A minibinder against an actinomycete maltose acetyltransferase domain

One threonine stood out on the target, a maltose acetyltransferase domain-containing protein from Actinomycetes. It lay on a β-strand, where the starting minibinder engaged it through both backbone hydrogen bonds and side-chain packing. All structures here were predicted, and every verdict on binding was computed from them, not measured.

Target sequence: MPDERTMRERMLAGDLYLADDPQIGADSRRALGLAHRINHTDPTDSATLRELFTELLGHYGDGAEIRPPFQCDYGYQTSFGARSFANFGLVVLDVATVTIGKDVQIGPGVQLLTATHPLEPGPRRDKWEAAEPITIATTSGWVAGSSSAPA

Starting binder: GRPPYTIRVPAKDGKPSRGSVIIALNERFQPDISVDDALREVEEALREVDEINPSLNALEAVDLEAVRRALEEALARGERNILIEIENPR

Predicted structure:
Amino acid sequence: MPDERTMRERMLAGDLYLADDPQIGADSRRALGLAHRINHTDPTDSATLRELFTELLGHYGDGAEIRPPFQCDYGYQTSFGARSFANFGLVVLDVATVTIGKDVQIGPGVQLLTATHPLEPGPRRDKWEAAEPITIATTSGWVAGSSSAPA
Amino acid sequence: GRPPYTIRVPAKDGKPSRGSVIIALNERFQPDISVDDALREVEEALREVDEINPSLNALEAVDLEAVRRALEEALARGERNILIEIENPR
């Protein structure tokens, strides 16, 4: 069957797409606006930050915390699992999905970049792009004699 | 701190890769953890991300025997802070 999908649908499926599409541009502007609000919210206002991240991200798990500043391409292709933590300066270019598992700790200044170079490097005027998902998980473990969560 | 010891493992033969899967082994493992127990923890982590994003199907796509061999090598070297990156070989 001929491919009748929009550029957004192509991007979400992990196929080649044209990044200058108006729908994709609108999605990016939405994410920029929400990230701006996050980055200008009182950092001690945990309830407002949780509300904004829940609106921005595709999934924002219970007990998750992201310390602003935060930047992303779209937000809705990013899932951040329960009790996971990201320190200052997380950047997520979620052209393809970015999935953070449960109990993951992310250090300051980490960049999760799904975007790749155009698949056909010669004629860059074509502007076709593709991306590959990133998944980060951690194992959970309990070392004998280590502190647990606070009593 | 010390940067993690990174192991790169290709996706399972004959399965399409869904991009990179990075698994950080928690330093809270018992110091004498067996390869079998470490692998079981990796499998659990993969199940957890598949629950969060069911389109990944990560547990099915990952070559767990290749992961086992990589874990054997890393643990034999004495590494305790390990990243496993499973890549699309394209």

That threonine was T135. The binder's second strand paired with the target from P133 to T139 through the backbones of S20, I22, A24 and N26. Alongside, the binder's first helix and the following loop covered target H59, T99, G101 and K102. Each variant was built on the best design so far, called the parent. All mutations were in the binder, and residues numbered above 90 always belong to the target.

1. Grafting E41R onto the starting design improved its predicted grip on the target. This helix position rested against target T139 as either glutamate or arginine. Binder A24 gained contact with T138, while the N26 backbone bond to T139 and the E51 salt bridge to K102 disappeared. Arginine's longer reach or opposite charge may have helped, though it formed no salt bridge with the target. This variant became the parent.

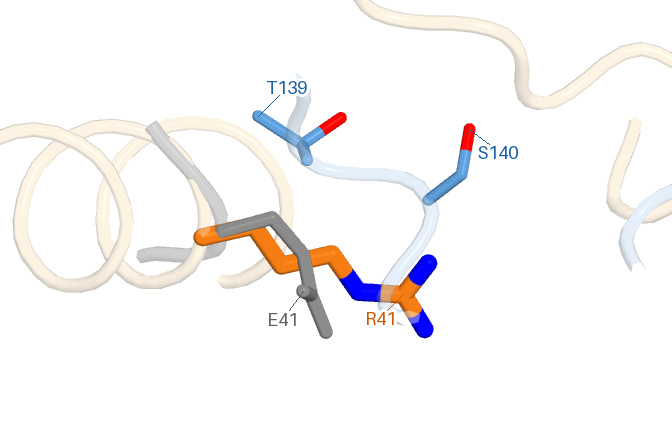
E41R near target T139 and S140, with the old side chain gray, the new one orange and target residues blue. Here and below, any dashes link polar atoms that lie close in one sampled model; some don't hold up in repeat predictions, and the text doesn't count them.

2. In the E27H/R28K variant, predicted recognition of the target was poorer than in the parent. Both positions lay in the loop after the pairing strand. E27 had grazed target T139, whereas histidine made no lasting contact, and neither residue at 28 engaged the target. So small a contact change explained little.

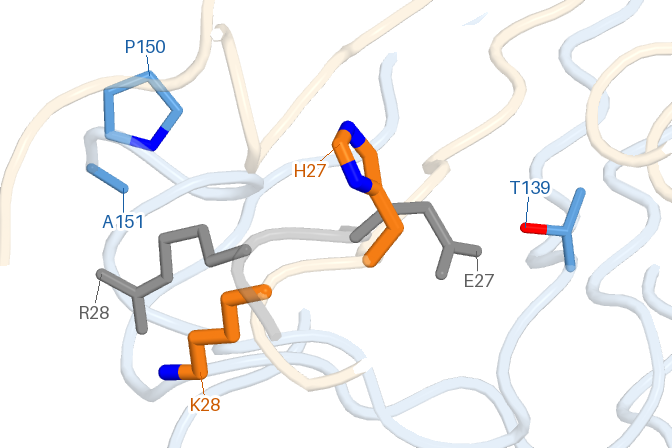
E27H/R28K with target T139, P150 and A151.

3. Per the model, L56M probably impaired recognition of the target. Leucine, in the loop after the helix, had lain against target T99 and T135. Methionine touched P133 instead, and binder N53 lost its hydrogen bond to T97 and its packing against T99. Hydrophobicity alone was apparently not enough; leucine's branched shape may have fitted the threonines better.

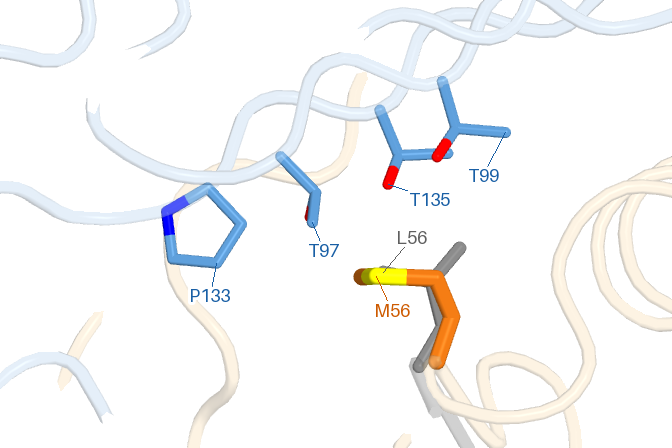
L56M with target T97, T99, P133 and T135.

4. With L56K in place, the binder was predicted to underperform the parent. Lysine hydrogen-bonded to target T135, and the binder's N26 backbone gained a bond to S140, but leucine's packing against T99 and T135 was gone. Threonine offers a methyl group as well as a hydroxyl, and covering that nonpolar surface seemed the more valuable role.

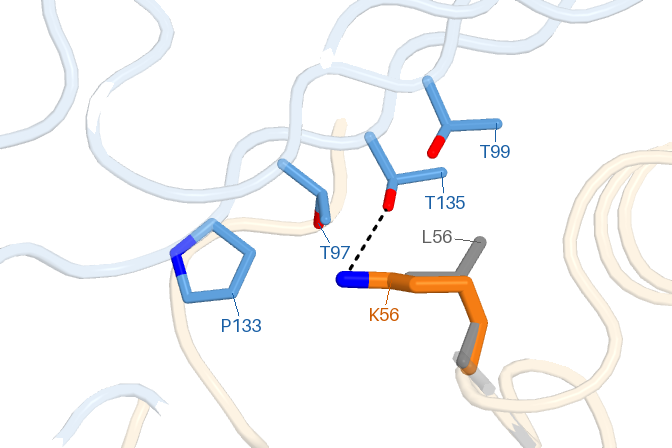
L56K with target T97, T99, P133 and T135.

5. Grafting V42F onto the parent loosened its modelled grip. The helix valine had only brushed target T139, and phenylalanine made no persistent target contact. The binder repositioned. N26 gained a backbone bond to T138, but V21 left T135, L25 left T139, and A24 lost its backbone pairing with T139. The ring may have been too bulky for this spot.

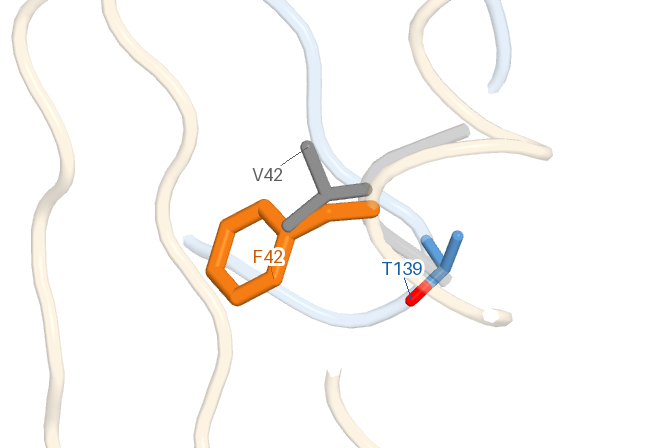
V42F beside target T139.

6. In the I23D variant, computed recognition fell below the parent's. Isoleucine, in the middle of the pairing strand, had lightly touched target A137 and T139; aspartate just reached T135 in an altered pose. Binder N26 met W142, but the V21 contact with T135 and the backbone bonds from I22 to A137 and A24 to T138 were lost. Aspartate favors strands much less than isoleucine does, which may have contributed.

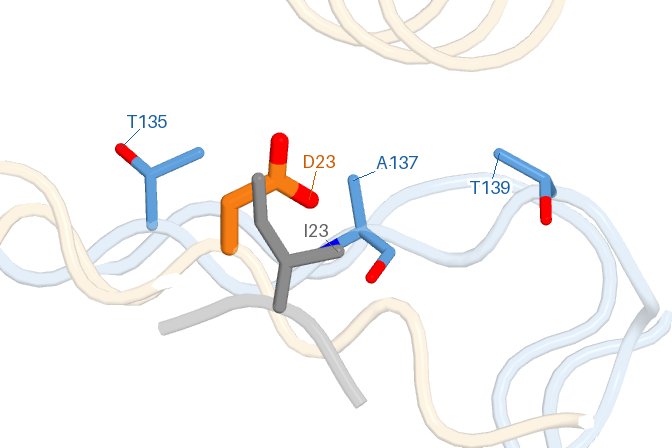
I23D with target T135, A137 and T139.

7. Per the model, V21P probably weakened recognition. Valine had sat against target T135, while proline merely skimmed P133. The strand slid out of register: binder I23 and A24 now met T135, L25 met A137, and the backbone bonds of S20 to P133 and T135 and of I22 to A137 broke. Proline lacks a backbone NH and generally fits strands poorly.

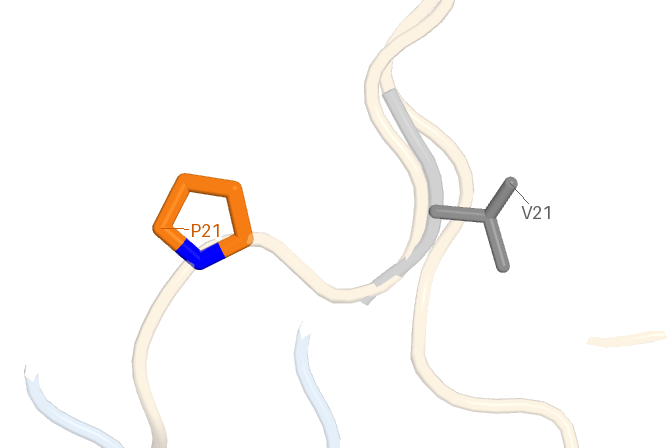
V21P, with the old binder laid onto the new pose and no target residue close enough to draw.

8. With V21S in place, the binder appeared in the model to bind less well than the parent. Serine gave up valine's contact with target T135 for faint ones with E132 and P133, and the strand slipped just as it had with proline. Since serine has an ordinary backbone, the shared cause was more likely the loss of valine's branched, nonpolar side chain.

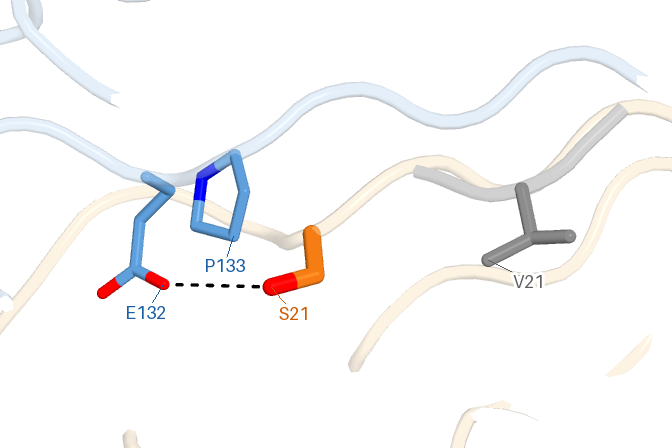
V21S near target E132 and P133, with the old binder laid onto the new pose.

9. Adding R90Y to the parent loosened its predicted hold. Neither arginine nor tyrosine at the binder's C-terminus kept contact with the target. Even so, the binder moved, separating V21 from target T135, A24 from T138 and L25 from T139. The contacts did not reveal how the terminal residue caused this.

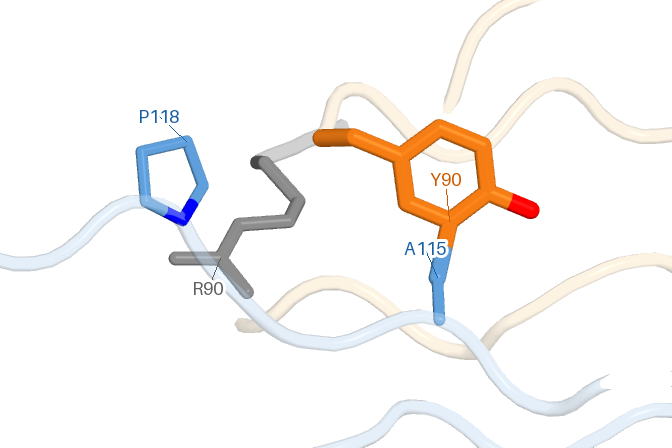
R90Y with target A115 and P118, the old binder laid onto the new pose.

10. In the I23L/R90I variant, modelled recognition was poorer than in the parent. Strand residue 23 traded light contact with target A137 and T139 for packing against T135, while residue 90 stayed unengaged. The binder settled differently, regaining the E51 salt bridge to K102 but losing A24's packing against T138 and N53's bond to T97. Single mutations at both positions had also displaced the binder, so either could have been responsible.

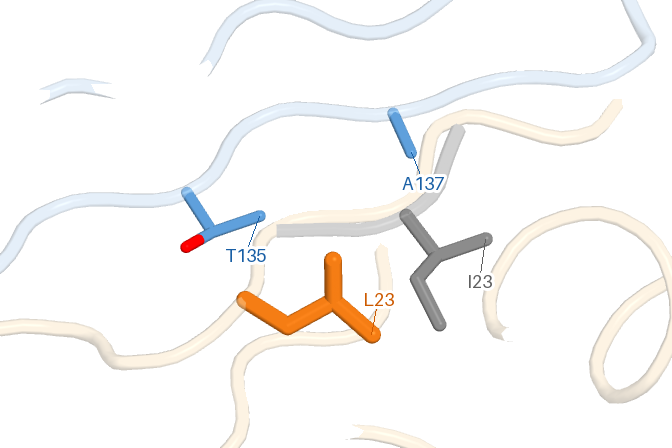
I23L with target T135 and A137, the old binder laid onto the new pose.

11. Per the model, S20R/L25V probably enhanced recognition. Both mutations lay in the pairing strand and preserved its contacts: R20 kept the backbone bonds to target P133 and T135, and V25 still lay against T139. The binder's N26 backbone regained its bond to T139. Valine's preference for strands may have steadied this end, but the two mutations were not tested separately. This variant became the parent, carrying E41R forward.

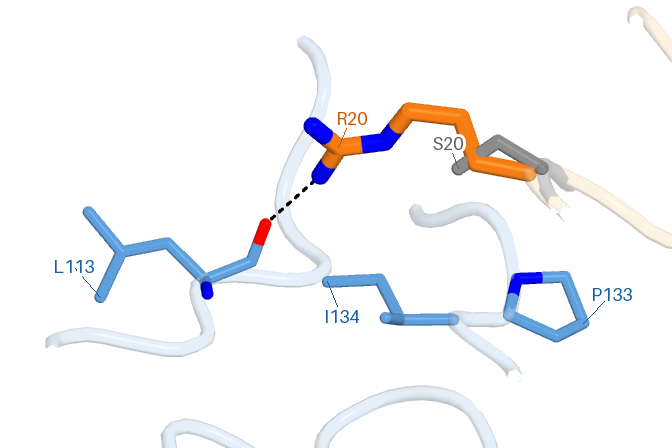
S20R with target L113, P133 and I134.

12. With R18F/R41Y in place, the binder was expected to underperform its new parent. Strand residue 18 still only grazed target P133, and helix residue 41 still leaned on T139. However, a hydrogen bond from binder E27 to T139, present in the parent, vanished. The aromatic rings found no new partners, and the cost could not be assigned to either one.

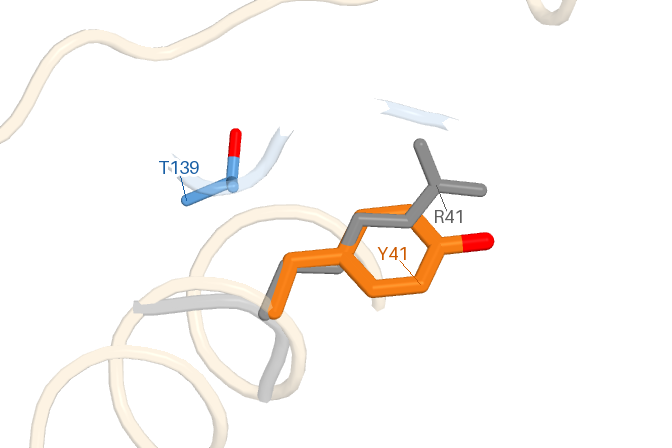
R41Y beside target T139.

13. Grafting A24V/V49A onto the parent weakened its computed grip. On the strand, V24 kept the backbone pairing with target A137 and T139 and the contacts with T138, but lost an additional bond to T139. On the helix, V49 had nestled against T99 and T135, which the shorter alanine hardly reached. Poorer cover of those threonines was a plausible cause, although V49A was not tested alone.

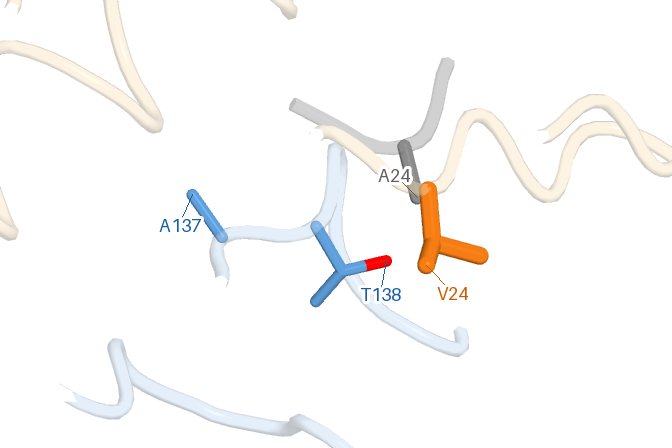
A24V with target A137 and T138.

14. In the R20L/L56Q variant, predicted recognition was below the parent's. Leucine at strand position 20 preserved the backbone bonds to target P133 and T135. Glutamine at loop position 56 replaced packing against T99 and T135 with hydrogen bonds to T97 and T135. This echoed L56K, again suggesting that polar bonds could not replace leucine's fit, though R20L may have shared the blame.

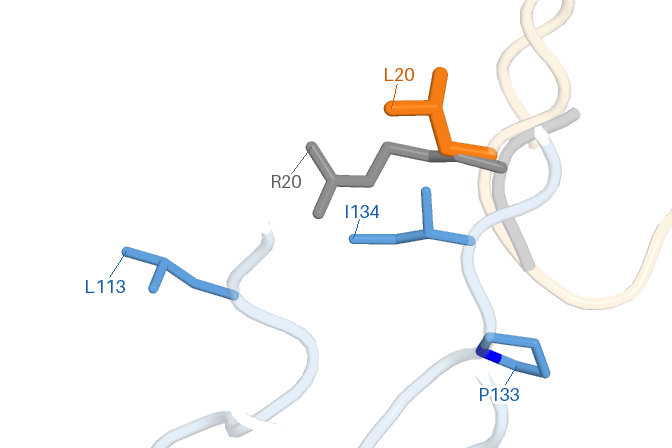
R20L with target L113, P133 and I134.

15. Per the model, A24V/V25M probably left recognition about intact. V24 maintained the strand pairing with target A137 and T139, though it lost packing against T138 and the additional bond to T139. M25 touched T139 as valine had, while binder N26 lost its bond there. The parent was retained. Tolerance of A24V here pointed toward V49A in variant 13, unless M25 was compensating.

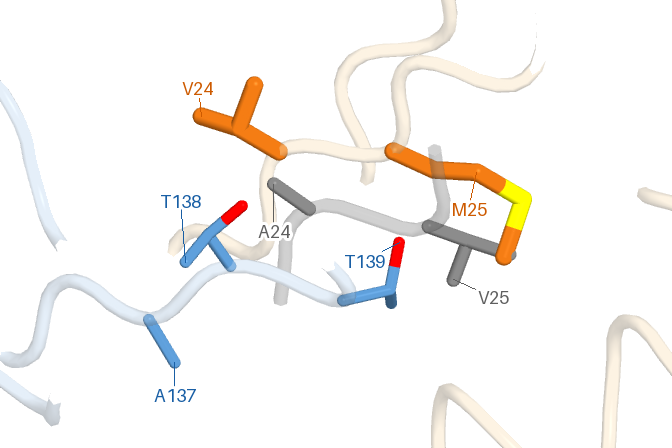
A24V/V25M with target A137, T138 and T139.

16. With R8P/A45E in place, the binder was predicted to fall far short of the parent. Position 8, in the first strand, engaged the target neither before nor after. Helix residue A45 had skimmed target A137, T138 and T139; glutamate pressed against the latter two and formed a salt bridge with K102. The binder moved, and I52 left T99. Proline may have disrupted the fold, or glutamate may have crowded the interface.

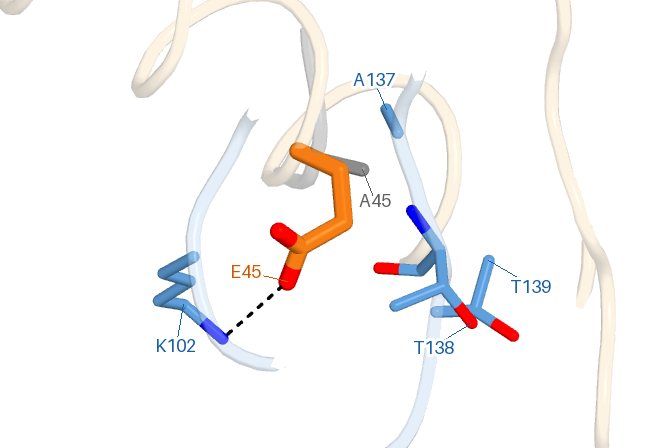
A45E with target K102, A137, T138 and T139.

17. Introducing N26S/E48F into the parent loosened its predicted grip. At the strand's end, serine lost asparagine's backbone bond to target T139 and only brushed T139 and S140. On the helix, phenylalanine kept glutamate's contact with K102 and added G101, but binder I52 lost G101, and E27 lost its bond to T139. The ring may simply have displaced a neighbor, while removing a negative charge beside the lysine. Neither mutation was isolated.

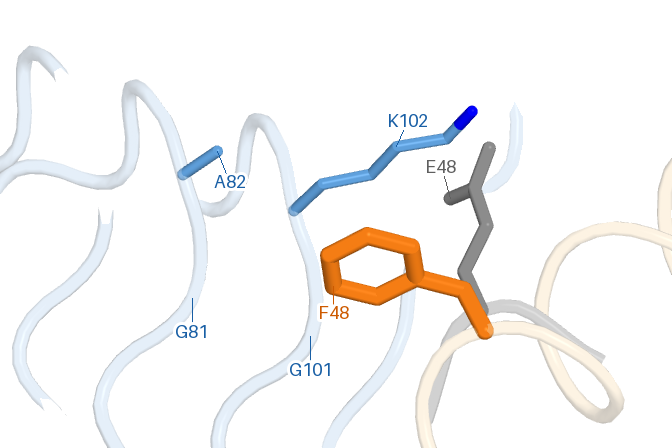
E48F with target G81, A82, G101 and K102.

18. In the G19Y/V42L variant, computed recognition was far poorer than in the parent. Strand residue G19 had lightly touched target E132 and P133, and tyrosine lay more fully against P133. Helix residue 42 remained marginal to T139. The binder shifted, losing A24's packing against T138 and the N26 and E27 bonds to T139. As with V42F, extra bulk at 42 may have been disruptive, but so might replacing the flexible glycine.

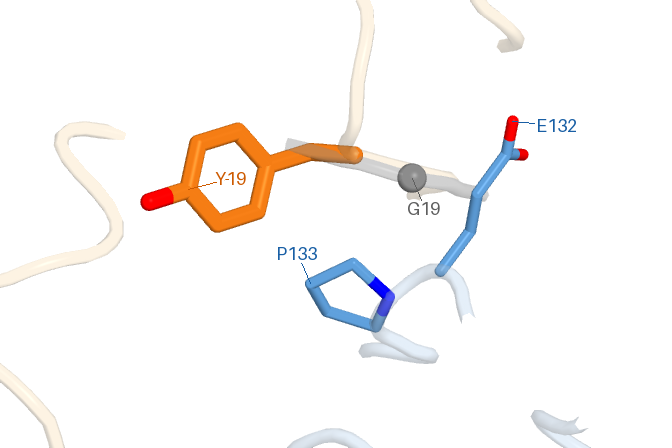
G19Y with target E132 and P133.

The best design overall was variant 11, carrying S20R/L25V/E41R. It was predicted to bind far better than the starting design, with a confidently modelled interface.

Final binder: GRPPYTIRVPAKDGKPSRGRVIIAVNERFQPDISVDDALRRVEEALREVDEINPSLNALEAVDLEAVRRALEEALARGERNILIEIENPR

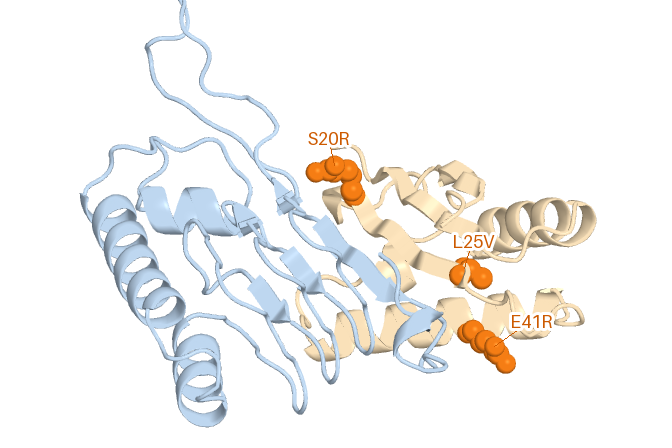
The final complex, with the target pale blue, the binder pale orange and side chains that differ from the start as orange spheres.

The predictions favored a binder whose strand paired in register with target P133 to T139, through backbone bonds at binder positions 20, 22, 24 and 26. Position 20 kept its bonds with varied side chains, whereas the strand held its place with valine at 21, against T135, and isoleucine at 23. Around target T139, the favored combination was V25, N26, a hydrogen-bonding E27 and R41, with arginine preferred to glutamate at 41.

Beside the strand, the predictions favored branched, nonpolar side chains: V49 and L56 over target T99 and T135, and I52 over H59, T99 and G101. Binder N53 supplied a hydrogen bond to T99, and E48 lay against K102. The changes to avoid were proline or serine at 21, aspartate at 23, and methionine or polar residues at 56. Extra bulk at 42 also looked unfavorable, as, less certainly, did bulk at 19 or 45 and a smaller residue at 49. New hydrogen bonds and salt bridges did not rescue predicted binding in variants that lost the strand's register or the packing over the threonines.